# Antibody Fv design against a DUF370 domain-containing protein

The target was a DUF370 domain-containing protein from Chloroflexota.

Target sequence: MDQLWLGYDGLTVRYADVAVILHYHPSLDARIIRAYGRVPTNVRTIVVTGEGVYLPSSWSIDHLRQRLRYWRGARA

Starting Fv, numbered sequentially along the heavy (H:) and light (L:) chains: VH: EVQLQQSGAELVRPGALVKLSCKASGFSLTDDTVHWVKQRPEQGLEWIGWIDPHAGFAIYDPRFRGKASITADTSSNTAYLQLSSLTSEDAAVYYCATGSFTRPYSPRYWGQGTTLTVSA VL: DIQMTQSPSSLFASLGGKVTITCKASQDKDIKVAWFQHKPGKGPRLLIHYDSTLAPGIPSRFSGSGSGRDYSFSISNLEPEDIATYYCLQSRPPYTFGGGTKLEIK

Modelled complex:
Amino acid sequence: MDQLWLGYDGLTVRYADVAVILHYHPSLDARIIRAYGRVPTNVRTIVVTGEGVYLPSSWSIDHLRQRLRYWRGARA
Amino acid sequence: EVQLQQSGAELVRPGALVKLSCKASGFSLTDDTVHWVKQRPEQGLEWIGWIDPHAGFAIYDPRFRGKASITADTSSNTAYLQLSSLTSEDAAVYYCATGSFTRPYSPRYWGQGTTLTVSA
Amino acid sequence: DIQMTQSPSSLFASLGGKVTITCKASQDKDIKVAWFQHKPGKGPRLLIHYDSTLAPGIPSRFSGSGSGRDYSFSISNLEPEDIATYYCLQSRPPYTFGGGTKLEIK
């Protein structure tokens, strides 16, 4: 399974496409709105893809980092 | 109205470090990304990486990790490209570009380029 | 990584004529392609993005098309100002350019 669920209905991203994970901050709302259409409730992190898409996630940054480490380790 | 003004030509020695600048006018670096591109005659154009100055991160092509460092100073509205451990392979014209926030692979506004020469 | 093979590497054409330049991707990975014009001493100029959309201020004699692995760029009604090198650029990181096409007009 090569998809990471971001905690909102229908919102996934390929693990290979994840470039940066950021703590959520309201000053980045415009970036989220451009990609997702709105700032959803309980957003905790922003997942940035290599193409420059800023996706919201309800998961903590530590949770998402752990999922990426597991995925990278399974491929090694 | 949007303009990117790059720093002047550089002549440096092998093993040295250089920092190239790209000053923006007509927009704020908090509103867009800045990209850096290398041009050598035999290699064409190569994408180095880009920075989101407000969000505070940079993304690099794997071939330039350890070679290039992209930073920005939003208070002076200037982005920077630092190149380390210079060799003849780094001699090139370097461009900065912006206007890509909605289409990261197709920036609209480009600087005039900075020529880097590496000689003994 | 996706390599973009751009053809031809150089091209001679007549004023008022039409030329077509191609880029072929090494893999079909749902990419988008942009096309740039580059003249010595200046920064590249964006002509086409999202395969076929004209950039602001670019005349309609420039066009782009393609999908999958095969992408084309055309200039019709060639003018002296069109003498330049043209590059494709693909959207899937790491971003990669085609090798360029030098256009000369006789």

All structures and binding outcomes here were predicted by computation, and none came from an experiment.

## CDR-L3 and the target's Gly50–Glu51 loop

The first variant carried L:Ser91→Phe, at a CDR-L3 serine that only grazed target Glu51. Predicted binding was essentially unchanged, and the starting design remained the running best. The phenylalanine also just brushed Glu51, so the larger ring apparently found no extra surface to cover.

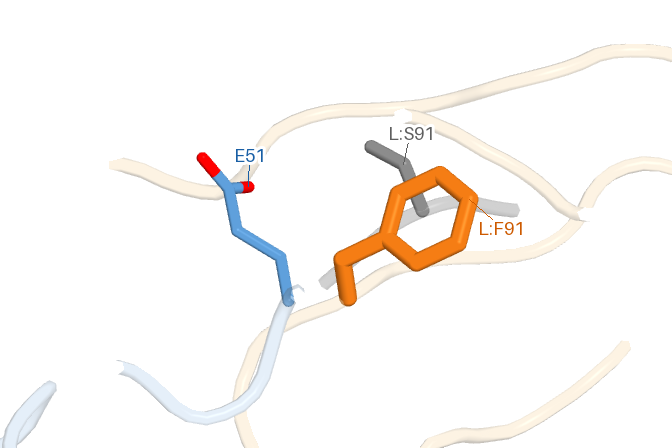
L:Ser91→Phe beside target Glu51, with the old side chain in gray, the new one in orange and the target in blue. Each close-up shows one of several predicted models, with close polar atoms joined by dashes; the text follows the consensus of the predictions, so the two can differ.

L:Pro93→Leu replaced a proline that rested against target Gly50 and Glu51. The result was a predicted loss. Leucine kept the contact with Gly50 but not the one with Glu51; its bulky, branched side chain may have fitted this loop less well than a compact one.

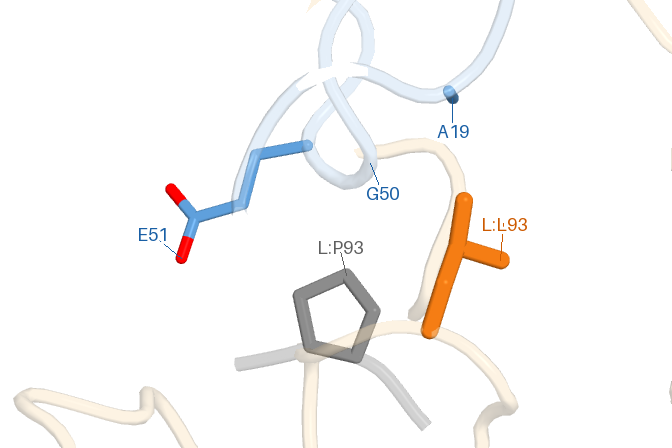
L:Pro93→Leu with target Ala19, Gly50 and Glu51.

## CDR-H2 and the target surface around Arg31 and Val20

H:Asp52→Asn altered a CDR-H2 aspartate that formed a salt bridge with target Arg31 and a hydrogen bond with target Tyr54. A large predicted loss followed, and the Fv could no longer be placed reliably on the target. Asparagine is nearly the same size as aspartate but neutral, which suggested that the negative charge facing Arg31 anchored the interface.

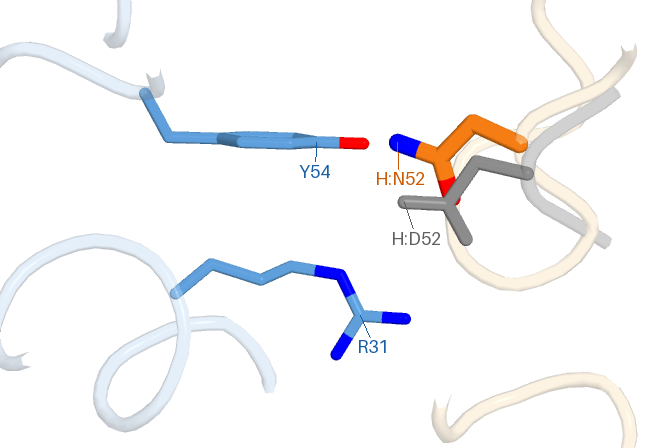
H:Asp52→Asn laid onto the earlier design's pose, with target Arg31 and Tyr54.

The next variant combined H:His54→Leu, H:Tyr105→Thr, L:Pro93→Ser and L:Tyr95→Ser. H:His54 had hydrogen-bonded to target Ser27 and lain against Ser27 and Arg31, while H:Tyr105 had no consistent contact. L:Pro93 had touched target Gly50 and Glu51, and L:Tyr95 had hydrogen-bonded to the Gly50 backbone. Together the substitutions gave a predicted gain, and all four entered the running best.

H:Leu54 gave up the hydrogen bond but reached target Leu28 as well as Ser27 and Arg31, and H:Thr105 met target Glu51. L:Ser93 touched only Gly50, and L:Ser95 made no lasting contact. Nonpolar packing between the two leucines was a plausible benefit, but no single substitution could be credited.

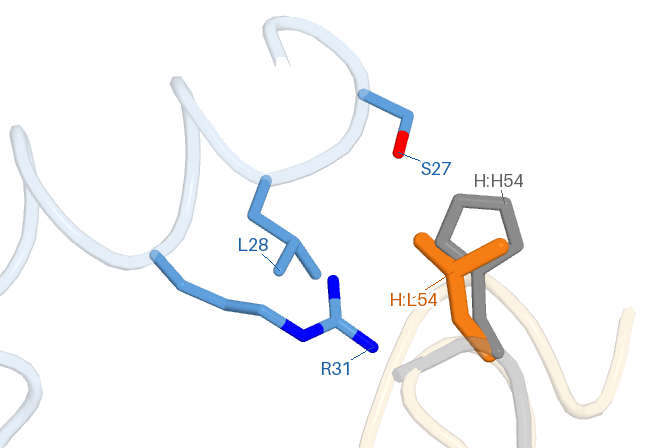
H:His54→Leu with target Ser27, Leu28 and Arg31.

H:Ile59→Gly removed a side chain that lay against target Ala19, Val20 and Gly50. This produced a large predicted loss, with no dependable model of the complex. Glycine probably left a nonpolar patch uncovered, and its flexible backbone may also have loosened CDR-H2.

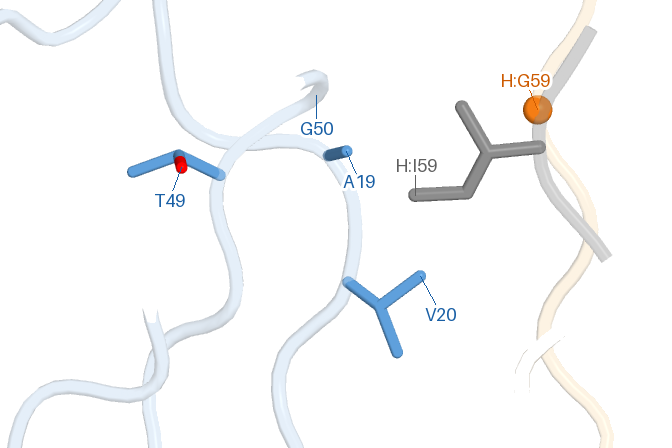
H:Ile59→Gly laid onto the earlier design's pose, with target Ala19, Val20, Thr49 and Gly50.

H:Phe57→Ile, H:Arg103→Asn, H:Pro104→Gly and L:Arg92→Tyr were tried together. H:Phe57 had covered target Val20, Leu22, Val48 and Tyr54; H:Arg103 had no stable partner; and H:Pro104 had touched target Glu51 and Gly52. L:Arg92 had formed a salt bridge with target Asp17 while sitting near the like charge of target Arg14. The variant showed a large predicted loss.

H:Ile57 reached only Val20 and Val48. H:Asn103 skimmed target Glu51, Gly52 and Val53, H:Gly104 hardly met Glu51, and H:Leu54 lost target Ser27. L:Tyr92 lay against Arg14 and Asp17, with a hydrogen bond to Asp17 in place of the salt bridge. Thinner coverage of the hydrophobic patch may have contributed, as may a more flexible CDR-H3, but the effects could not be separated.

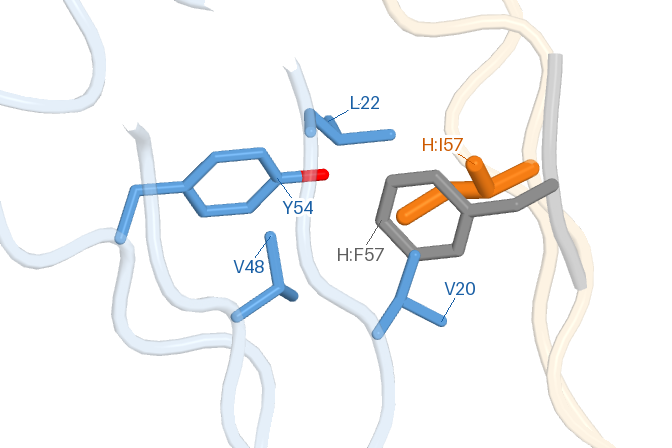
H:Phe57→Ile with target Val20, Leu22, Val48 and Tyr54.

## CDR-H3 at the edge of the interface

H:Ser106→Thr added a methyl group to a residue with no persistent target contact. It brought a predicted gain and was carried forward. The threonine did not engage the target either, but contacts shifted elsewhere. L:Arg92 met target Glu51, and L:Ser93 formed a backbone-to-backbone hydrogen bond with target Gly50. Meanwhile H:Trp50 lost its hydrogen bond to the Gly50 backbone and its contact with target Gly52, and H:Ile59 lost target Ala19. These mixed changes did not explain the gain, though an indirect effect on loop shape was possible.

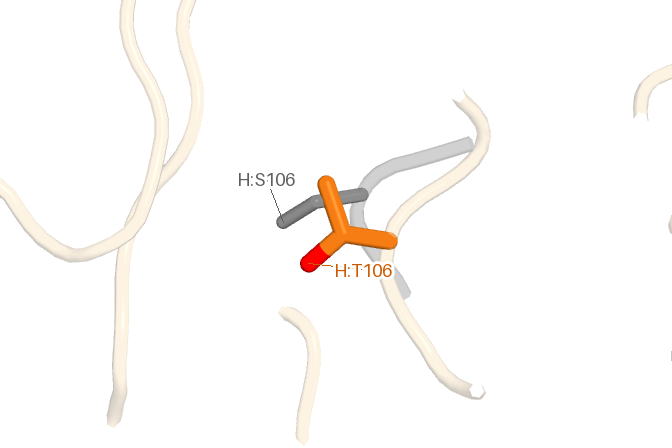
H:Ser106→Thr with the old binder laid onto the new pose and no target residue near enough to be drawn.

H:Thr102→Met lengthened a side chain that made only glancing contact with target Arg34. The prediction stayed about level, so the threonine was retained. Methionine lay against Arg34 and hydrogen-bonded to it through the backbone. The cost of ordering a long, flexible side chain may have offset those additions.

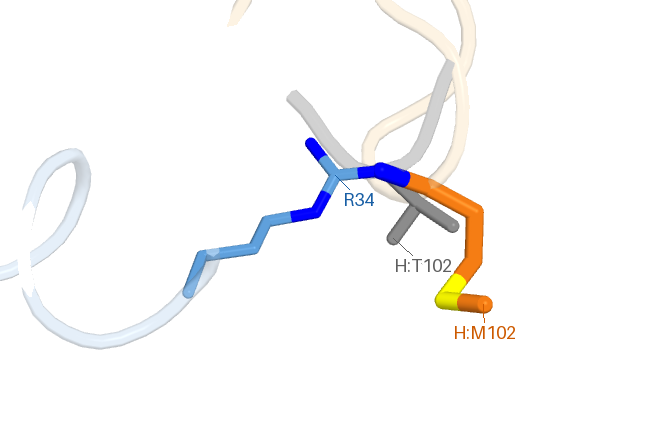
H:Thr102→Met beside target Arg34.

## CDR-H2 and the other binding loops

H:Phe57→Tyr put a hydroxyl on the ring that sat against target Val20, Leu22, Val48 and Tyr54. The outcome was a large predicted loss. Tyrosine kept all four contacts and even added a hydrogen bond to Tyr54, so the contacts alone did not account for it. One possible reason was that burying a polar hydroxyl among mostly nonpolar side chains cost more than the bond returned.

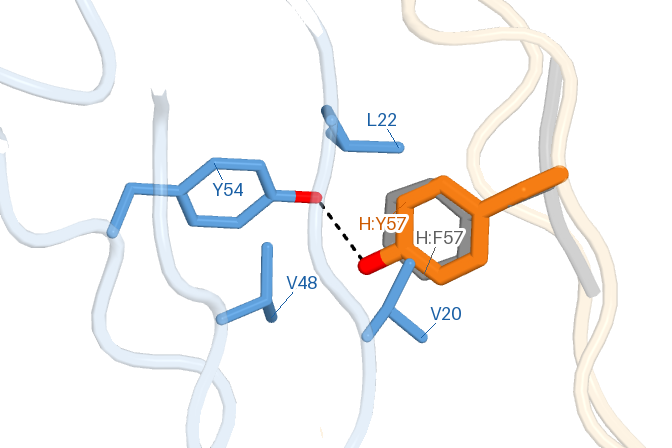
H:Phe57→Tyr with target Val20, Leu22, Val48 and Tyr54.

Another variant introduced H:Asp52→Tyr, H:Leu54→Tyr, H:Ile59→Tyr and L:Ile31→Tyr. H:Asp52 had bonded to target Arg31 and Tyr54, and H:Leu54 had touched target Ser27, Leu28 and Arg31. H:Ile59 had rested on target Val20, while L:Ile31 in CDR-L1 scarcely reached target Glu51. The predicted loss was large, and no trustworthy binding arrangement emerged. Losing the aspartate's charge might have been enough, and three added rings could also have crowded CDR-H2.

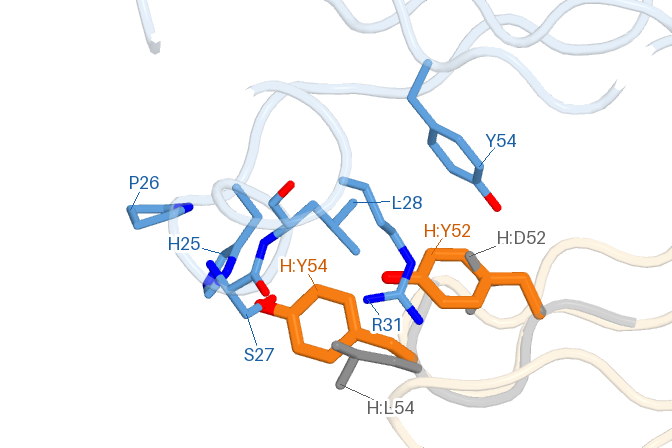
H:Leu54→Tyr and H:Asp52→Tyr laid onto the earlier design's pose, with target His25, Pro26, Ser27, Leu28, Arg31 and Tyr54.

L:Ser95→Tyr returned the starting residue to a CDR-L3 position where serine had no regular contact with the target. This was a predicted gain, and the variant became the running best. The tyrosine now leaned on target Glu51, and H:Trp50 recovered its hydrogen bond to the target Gly50 backbone while settling against Gly50 and Gly52. In CDR-H3, packing was lost between H:Phe101 and target Arg34, H:Pro104 and Gly52, and H:Thr105 and Glu51. The ring may have helped seat H:Trp50 on the target loop, and the earlier gain that included L:Tyr95→Ser may have come despite that substitution.

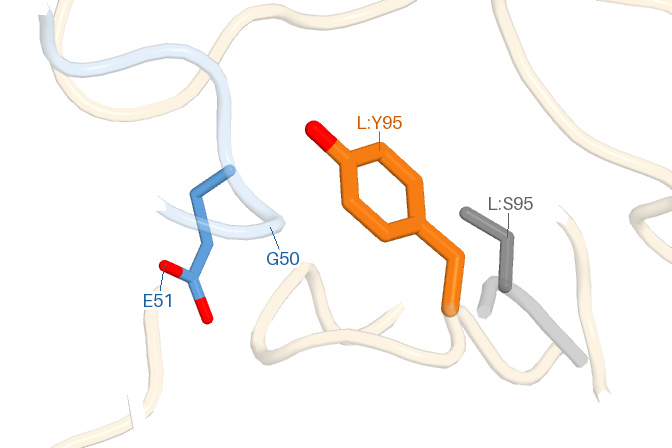
L:Ser95→Tyr with target Gly50 and Glu51.

H:Asp52→Asn was then combined with H:Leu54→Phe, H:Pro104→Val and L:Tyr95→Glu. The aspartate had held target Arg31 and Tyr54, and the leucine had contacted target Ser27, Leu28 and Arg31. Both the proline and the tyrosine had adjoined target Glu51. A large predicted loss resulted, leaving the Fv's position uncertain. H:Asp52→Asn had already done as much alone, and a glutamate near Glu51 could have added charge repulsion.

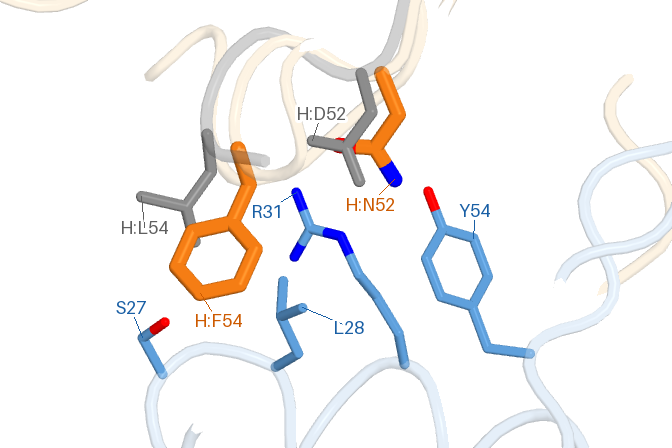
H:Leu54→Phe and H:Asp52→Asn laid onto the earlier design's pose, with target Ser27, Leu28, Arg31 and Tyr54.

H:Phe57→Tyr was tried again, now with L:Tyr95 present and the phenylalanine still covering target Val20, Leu22, Val48 and Tyr54. It again gave a large predicted loss. This time the tyrosine touched only Val20, and H:Ala55 lost its contact with target Leu28. The same outcome in two backgrounds strengthened the inference that this patch tolerated the hydroxyl poorly.

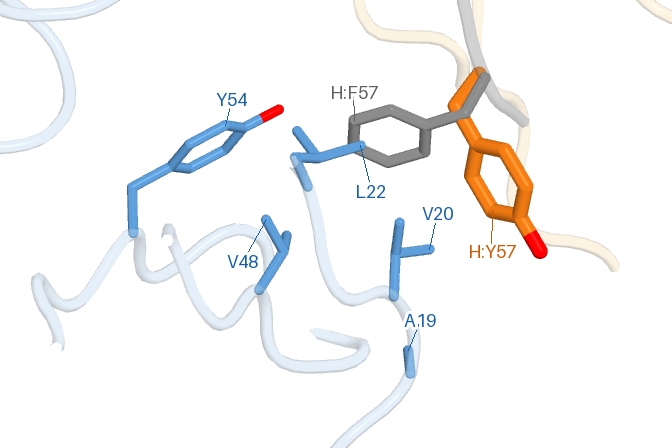
H:Phe57→Tyr with target Ala19, Val20, Leu22, Val48 and Tyr54.

A further variant joined H:Asp52→Asn with H:Ser100→Asp, H:Phe101→Tyr and L:Arg92→Asn. H:Asp52 had bonded to target Arg31 and Tyr54, and H:Phe101 had lain against the same pair. H:Ser100 had grazed target Arg34, and L:Arg92 had paired with target Asp17 near Arg14. The set led to a large predicted loss, without a well-defined complex. Both salt bridges had lost their binder partners, and a new aspartate near Arg34 evidently did not compensate. With H:Asp52→Asn present, the other substitutions could not be judged individually.

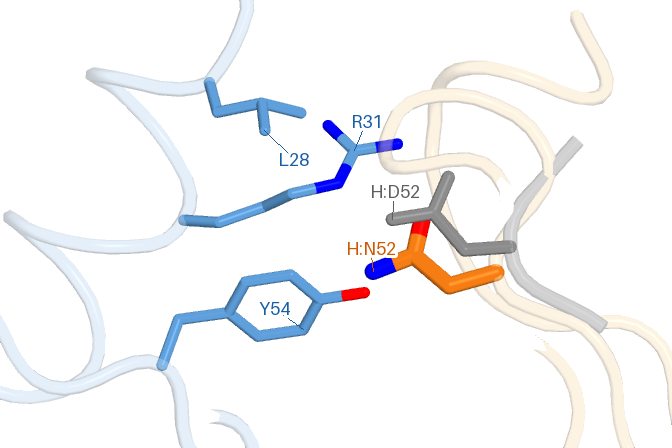
H:Asp52→Asn laid onto the earlier design's pose, with target Leu28, Arg31 and Tyr54.

H:Asp52→Glu came together with H:Phe57→Leu, H:Phe101→Leu and L:Ser93→Asn. H:Asp52 and H:Phe101 had both engaged target Arg31 and Tyr54, H:Phe57 had covered the target's hydrophobic patch around Val20, and L:Ser93 had touched target Gly50. The prediction was a large loss, and the binding geometry was too uncertain to assign contacts. Glutamate kept the charge, but its extra length may have misplaced the carboxylate. The leucines may equally have failed to fill the space left by the two rings.

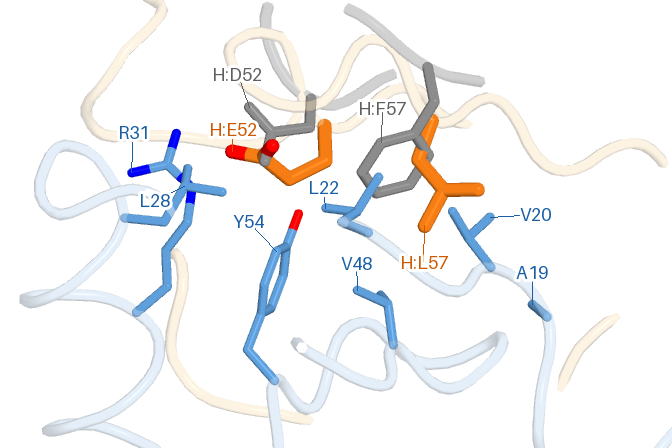
H:Phe57→Leu and H:Asp52→Glu laid onto the earlier design's pose, with target Ala19, Val20, Leu22, Leu28, Arg31, Val48 and Tyr54.

## The interface as a whole

The best design overall was the variant that restored L:Tyr95. It differed from the start by H:His54→Leu, H:Tyr105→Thr, H:Ser106→Thr and L:Pro93→Ser, and showed a large predicted gain over it, with a confidently modelled interface.

Final Fv: VH: EVQLQQSGAELVRPGALVKLSCKASGFSLTDDTVHWVKQRPEQGLEWIGWIDPLAGFAIYDPRFRGKASITADTSSNTAYLQLSSLTSEDAAVYYCATGSFTRPTTPRYWGQGTTLTVSA VL: DIQMTQSPSSLFASLGGKVTITCKASQDKDIKVAWFQHKPGKGPRLLIHYDSTLAPGIPSRFSGSGSGRDYSFSISNLEPEDIATYYCLQSRSPYTFGGGTKLEIK

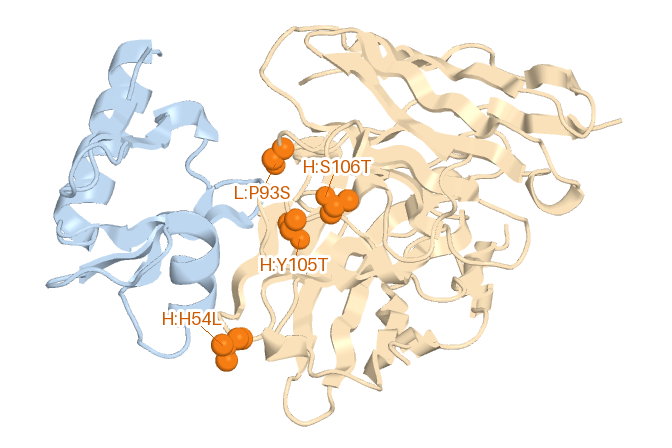
The final complex, with the target in pale blue, the binder in pale orange and the side chains that differ from the start as orange spheres.

The predictions favored an interface carried by three CDR-H2 positions. H:Asp52 supplied a negative charge for target Arg31 and a hydrogen bond to target Tyr54. H:Phe57 supplied a nonpolar ring for target Val20, Leu22, Val48 and Tyr54, and H:Ile59 a hydrophobic side chain over target Ala19, Val20 and Gly50.

Around that core, they favored tyrosine over serine at L:95, where it met the target's Gly50–Glu51 loop along with H:Trp50, and threonine over serine at H:106, away from direct contact. Nonpolar H:Leu54 and the small H:Thr105 and L:Ser93 were supported only as a group. Larger side chains at L:91 and H:102 brought no predicted benefit. The changes to avoid, by these predictions, were neutralizing H:Asp52, adding a hydroxyl to H:Phe57, removing the side chain of H:Ile59 and placing a bulky leucine at L:93.